Scientist: The target is arsenate reductase from Noviherbaspirillum sp. Root189: MTITIYHNRRCSKSHEALERVTHFASLHHQEVNVVDYLDTPLNFTQLQALQRQLGVSARDLVRANEEEYMTLRLDQADEHALLQALAATPKLLQRPIVVVDEKAIIARPPELLDTFLSAS

The starting design is a 67-residue minibinder: QKLSEEEFERLFREYLSRLPKGSQLYRNVRNIFRMLIKRYKKNNSLEAVKNFYKLYKIVIKELDEDQ

Where do they meet?

Colleague: The binder's second and third helices cover the target's K103–I106 strand and its helical stretch from E111 to A119, with target D60 and P109 nearby. All structures and binding effects here are computed, not measured.

Scientist: What does I32Q/M35I/L55F do to the binder?

Colleague: It is a far poorer predicted binder, with no reliable pose. In the starting design, I32 rests against target I105, L112, T115 and F116, and M35 against target K103, F116, A119 and S120, while L55 only grazes the target. Polar glutamine may suit that largely hydrophobic patch badly, but any of the replacements could be responsible.

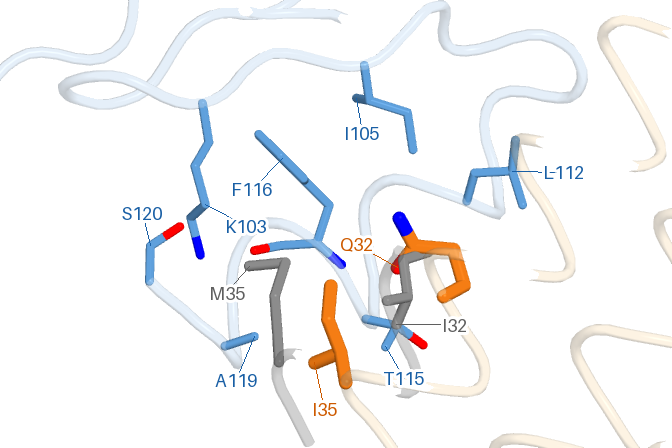
I32Q and M35I near target I105, L112, F116 and A119, with old side chains gray, new ones orange and target residues blue. Each close-up shows one of several predicted models, with close polar atoms joined by dashes; the text counts only contacts that most of the models share.

Scientist: And M35T/N51S?

Colleague: That scores below the starting design, and its placement is uncertain. Binder N51 only brushes target D114, T115 and S118, so I suspect position 35, where a short, branched threonine may not span the surface methionine covers.

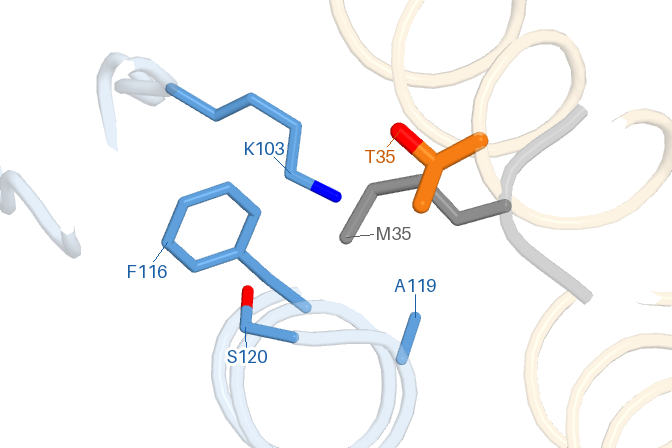
M35T beside target K103, F116, A119 and S120.

Scientist: What about R39Y/E62D?

Colleague: The pair is predicted to be deleterious and gives no trustworthy pose. Binder R39 originally lies against target A119, and E62 against target P109. A rigid ring or a shorter acid might disturb those contacts; I cannot separate the two.

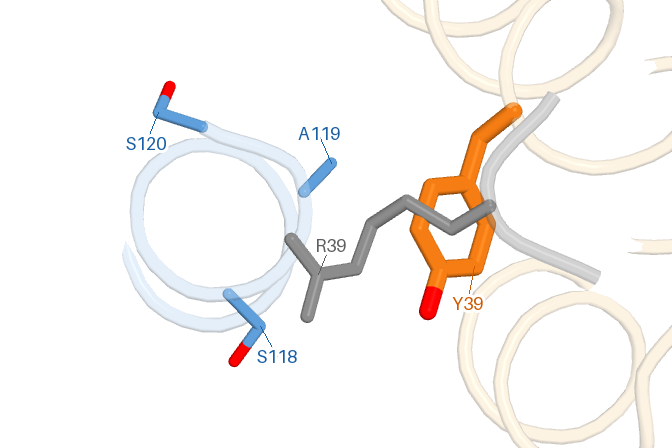
R39Y beside target S118, A119 and S120.

Scientist: How does Q24T/N31K/N51D fare?

Colleague: It is a better predicted binder and becomes the current lead. Where N31 hardly reaches target L54, K31 hydrogen-bonds to the backbone of target Q53, L54 and A104, plausibly because its long side chain brings an amine to their carbonyls. Binder D51 gains a hydrogen bond to target S118, and T24 keeps the contact with target I106. Binder R39 trades packing on target A119 for a bond to the S118 backbone, while I32 loses target I105. The new hydrogen bonds may explain the gain, though no replacement is isolated.

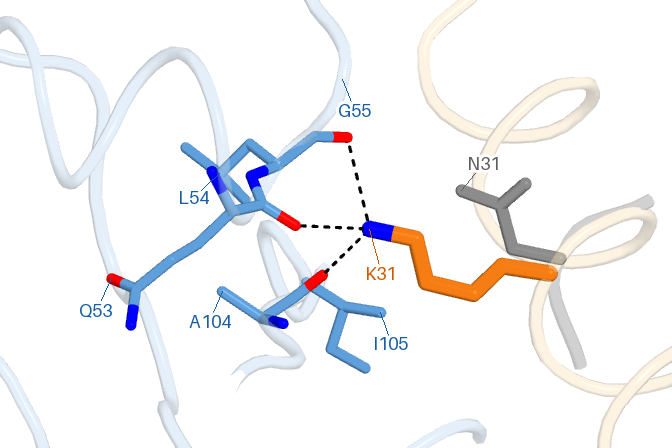
N31K with target Q53, L54, G55, A104 and I105.

Scientist: What happens with K61D/E62Q?

Colleague: The variant is predicted to be neutral and is not kept. Binder K61's salt bridge to target E111 disappears, while Q62 still lies on target P109. That suggests the bridge is dispensable.

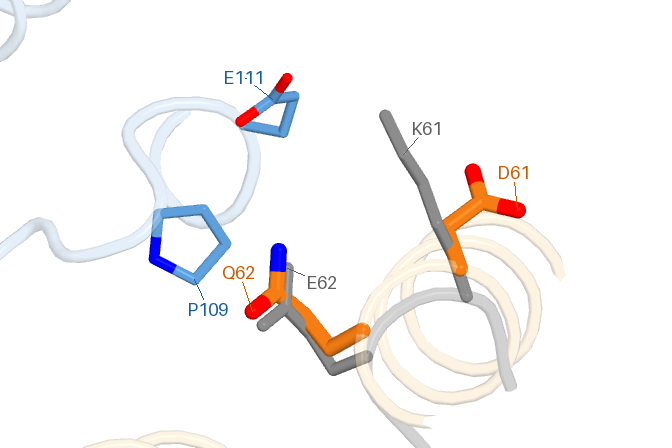
K61D and E62Q near target P109 and E111.

Scientist: And F12S/N28S/E62Q?

Colleague: This scores above the current lead, and all three replacements carry forward. Binder S28 retains asparagine's hydrogen bond to the target I106 backbone and its packing on I105, but no longer touches L112. Binder Q62 stays on target P109, and position 12 has no lasting target contact either way. A smaller polar residue may fit the strand more easily, but the contacts do not really explain the gain.

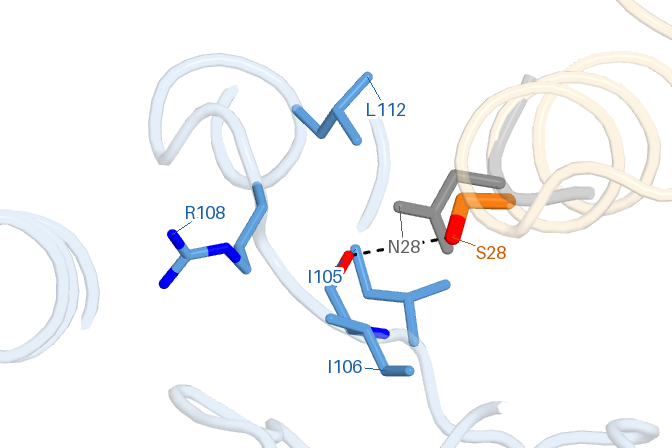
N28S among target I105, I106, R108 and L112.

Scientist: What comes of R27N/V29A?

Colleague: It is predicted to be beneficial and takes over as the current lead. Binder N27 still touches target V56, and a hydrogen bond to target D60 replaces arginine's salt bridge. Binder A29 gives up valine's faint contact with target L112. Meanwhile binder T24 reaches target R108, and K31 and I32 both pack against target I105, so smaller side chains may let the helix settle against the strand.

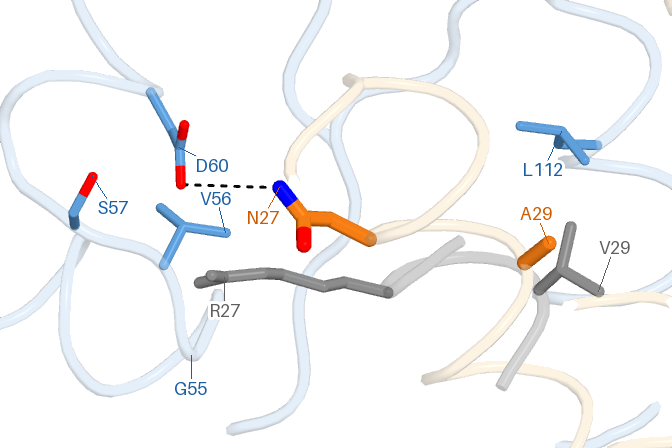
R27N and V29A with target V56, D60 and L112.

Scientist: How about S28M/M35Y/L55Y?

Colleague: That scores far below the current lead, with no dependable pose. Methionine cannot make the side-chain hydrogen bond that serine offers the target I106 backbone, and tyrosines add bulk where the binder faces target F116 and L112. Crowding is plausible, but its source is unresolved.

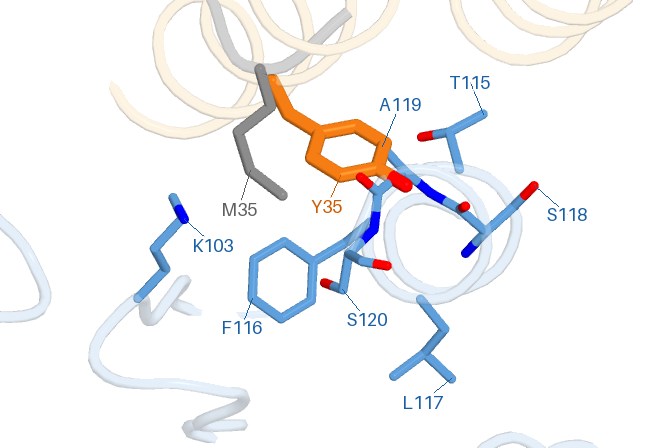
M35Y laid onto the earlier design's pose, near target K103, F116, A119 and S120.

Scientist: And I32M/L36F/L55A?

Colleague: It scores about level, so the current lead stays. Binder M32 covers the same target residues as isoleucine, F36 adds target T115 to its A119 contact, and A55 remains marginal. Binder T24 gains a hydrogen bond to target Q94, but L25 loses target L112, K31 its bond to target L54, and M35 target S120. The patch apparently accepts a flexible hydrophobic substitute at 32.

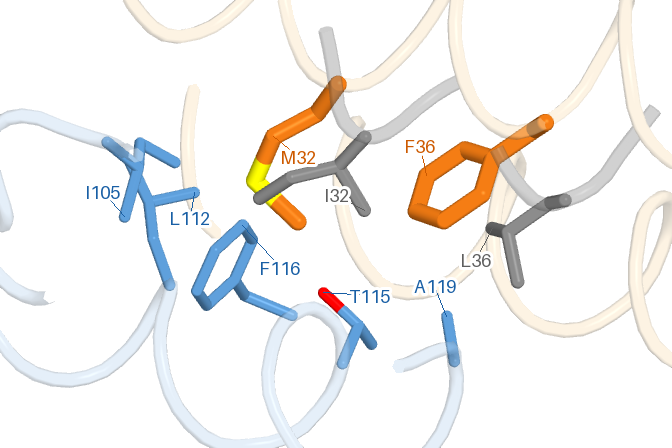
I32M and L36F against target I105, L112, T115, F116 and A119.

Scientist: What does N44P/K54L do?

Colleague: It is predicted to be neutral and is set aside. Binder position 44 sits in a loop with no stable target contact before or after. Binder L54 touches target D114 as well as the T115 that lysine touches, without evident benefit.

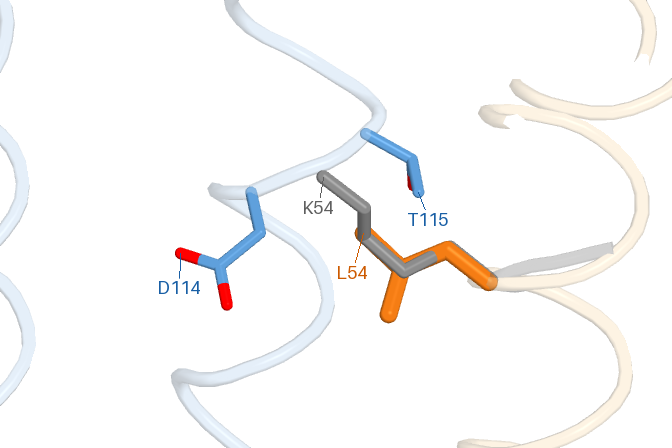
K54L beside target D114 and T115.

Scientist: What about D51S/L55M/Q62F?

Colleague: This is neither a better nor a poorer predicted binder, and the current lead is unchanged. Binder S51 exchanges the hydrogen bond to target S118 for packing on T115, and M55 sits more fully on target L112 and T115. Binder F62 leaves target P109, which I58 picks up, while I32 loses target T115 and L36 loses target A119. Gains and losses may cancel.

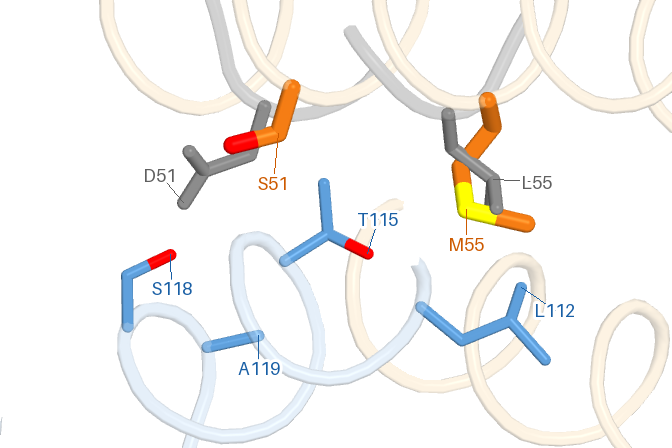
D51S and L55M near target L112, T115, S118 and A119.

Scientist: And L19I/E47K?

Colleague: The pair is predicted to be beneficial, making it the current lead. Binder E47 has no persistent target contact, whereas K47 hydrogen-bonds to both the side chain and backbone of target S118. Binder K54 also reaches target D114. Loop position 19 stays out of the interface, so the lysine, a donor where glutamate only accepts, is the likelier contributor.

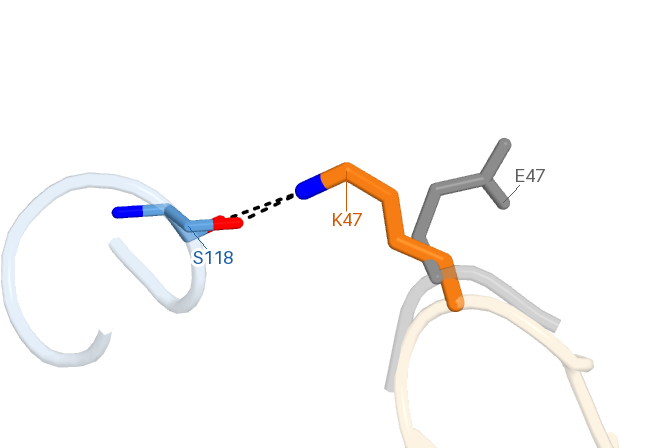
E47K beside target S118.

Scientist: How does R13E/K54L/E65K compare?

Colleague: It scores alongside the current lead and is not adopted. Binder L54 keeps target T115 but loses D114, and K47 loses its backbone bond to target S118. Positions 13 and 65 form no lasting target contacts. Position 54 again seems not to need a charge.

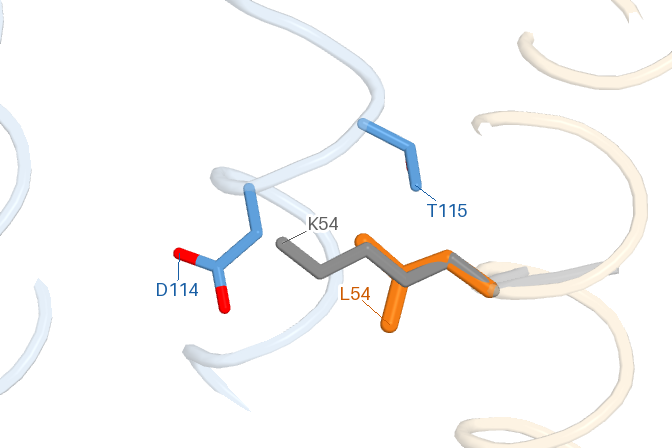
K54L with target D114 and T115.

Scientist: And R18K/K50R/K57S?

Colleague: That is predicted to be neutral, so nothing carries forward. None of these binder positions holds a steady contact with the target, before or after, which fits the result.

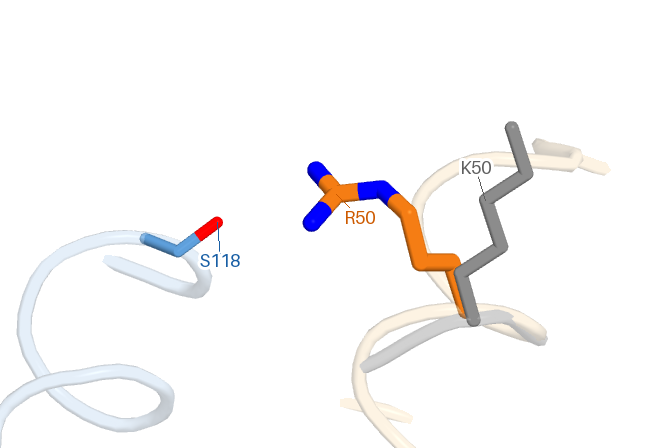
K50R near target S118.

Scientist: What happens with L25Q/I32F/Q62L?

Colleague: It is a much poorer predicted binder, and its pose cannot be trusted. In the current lead, L25 rests on target L112, I32 fills the neighbouring hydrophobic patch, and Q62 meets target P109. Glutamine may weaken the packing at 25, or a rigid ring may not fit at 32 where methionine does.

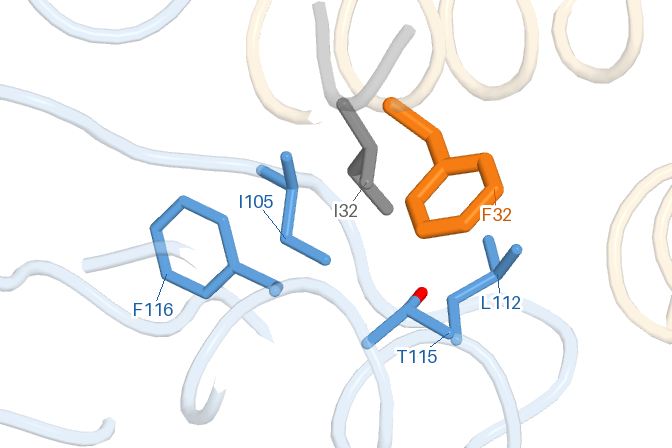
I32F laid onto the earlier design's pose, among target I105, L112, T115 and F116.

Scientist: What about T24Q/N27Y/M35L?

Colleague: It scores roughly the same as the current lead and is not kept. Binder Q24 hydrogen-bonds to the backbone of target I106 and R108. Binder Y27 keeps target V56 but loses the bond to D60, and K47 loses its backbone bond to target S118. Binder L35 matches methionine's contacts with target K103, F116 and A119, suggesting leucine fits there.

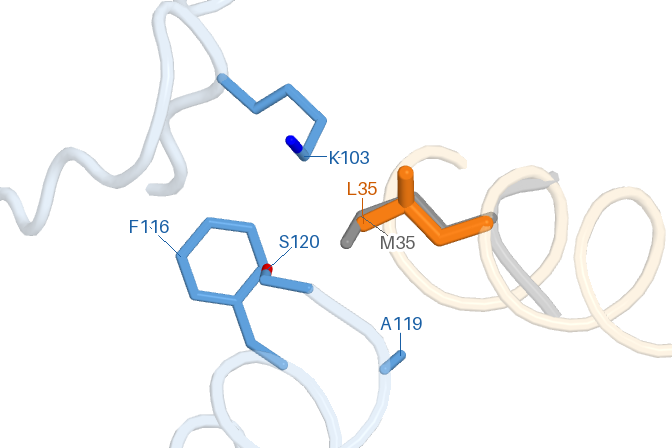
M35L beside target K103, F116, A119 and S120.

Scientist: Which design is best overall?

Colleague: The one carrying F12S/L19I/Q24T/R27N/N28S/V29A/N31K/E47K/N51D/E62Q. It is a far better predicted binder than the starting design, with a confidently modelled interface.

Its sequence is: QKLSEEEFERLSREYLSRIPKGSTLYNSARKIFRMLIKRYKKNNSLKAVKDFYKLYKIVIKQLDEDQ

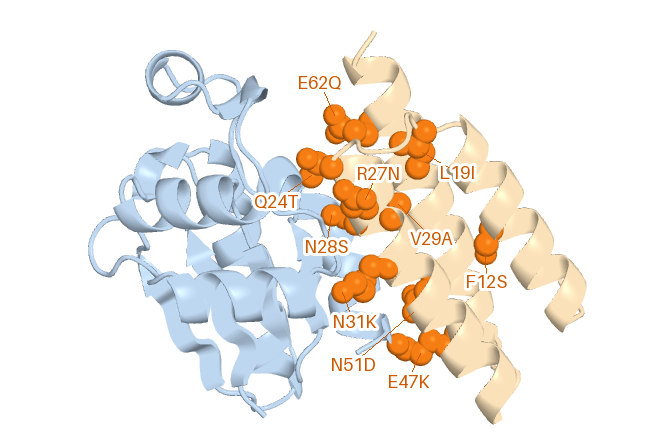
The final complex, with the target pale blue, the binder pale orange and side chains that differ from the start as orange spheres.

Scientist: So what does this target want from a binder?

Colleague: The predictions favor a nonpolar, nonaromatic centre: isoleucine or methionine at binder position 32 against target I105, L112 and F116, and methionine or leucine at 35 against target K103, F116 and A119. Binder L25 and I58 support it by covering target L112.

Around that centre they favor hydrogen bonding: a small polar residue at 28 for the target I106 backbone, lysine at 31 for the backbone of target Q53, L54 and A104, and lysine at 47 for target S118. Binder R39 and D51 also bond to S118, though serine is tolerated at 51. The salt bridges to target D60 and E111 appear optional.

They disfavor variants with aromatic rings at 32, 35 or 55, glutamine at 25 or 32, or β-branched residues at 35. Each of those comes with other replacements, so these cautions are inferences rather than isolated effects.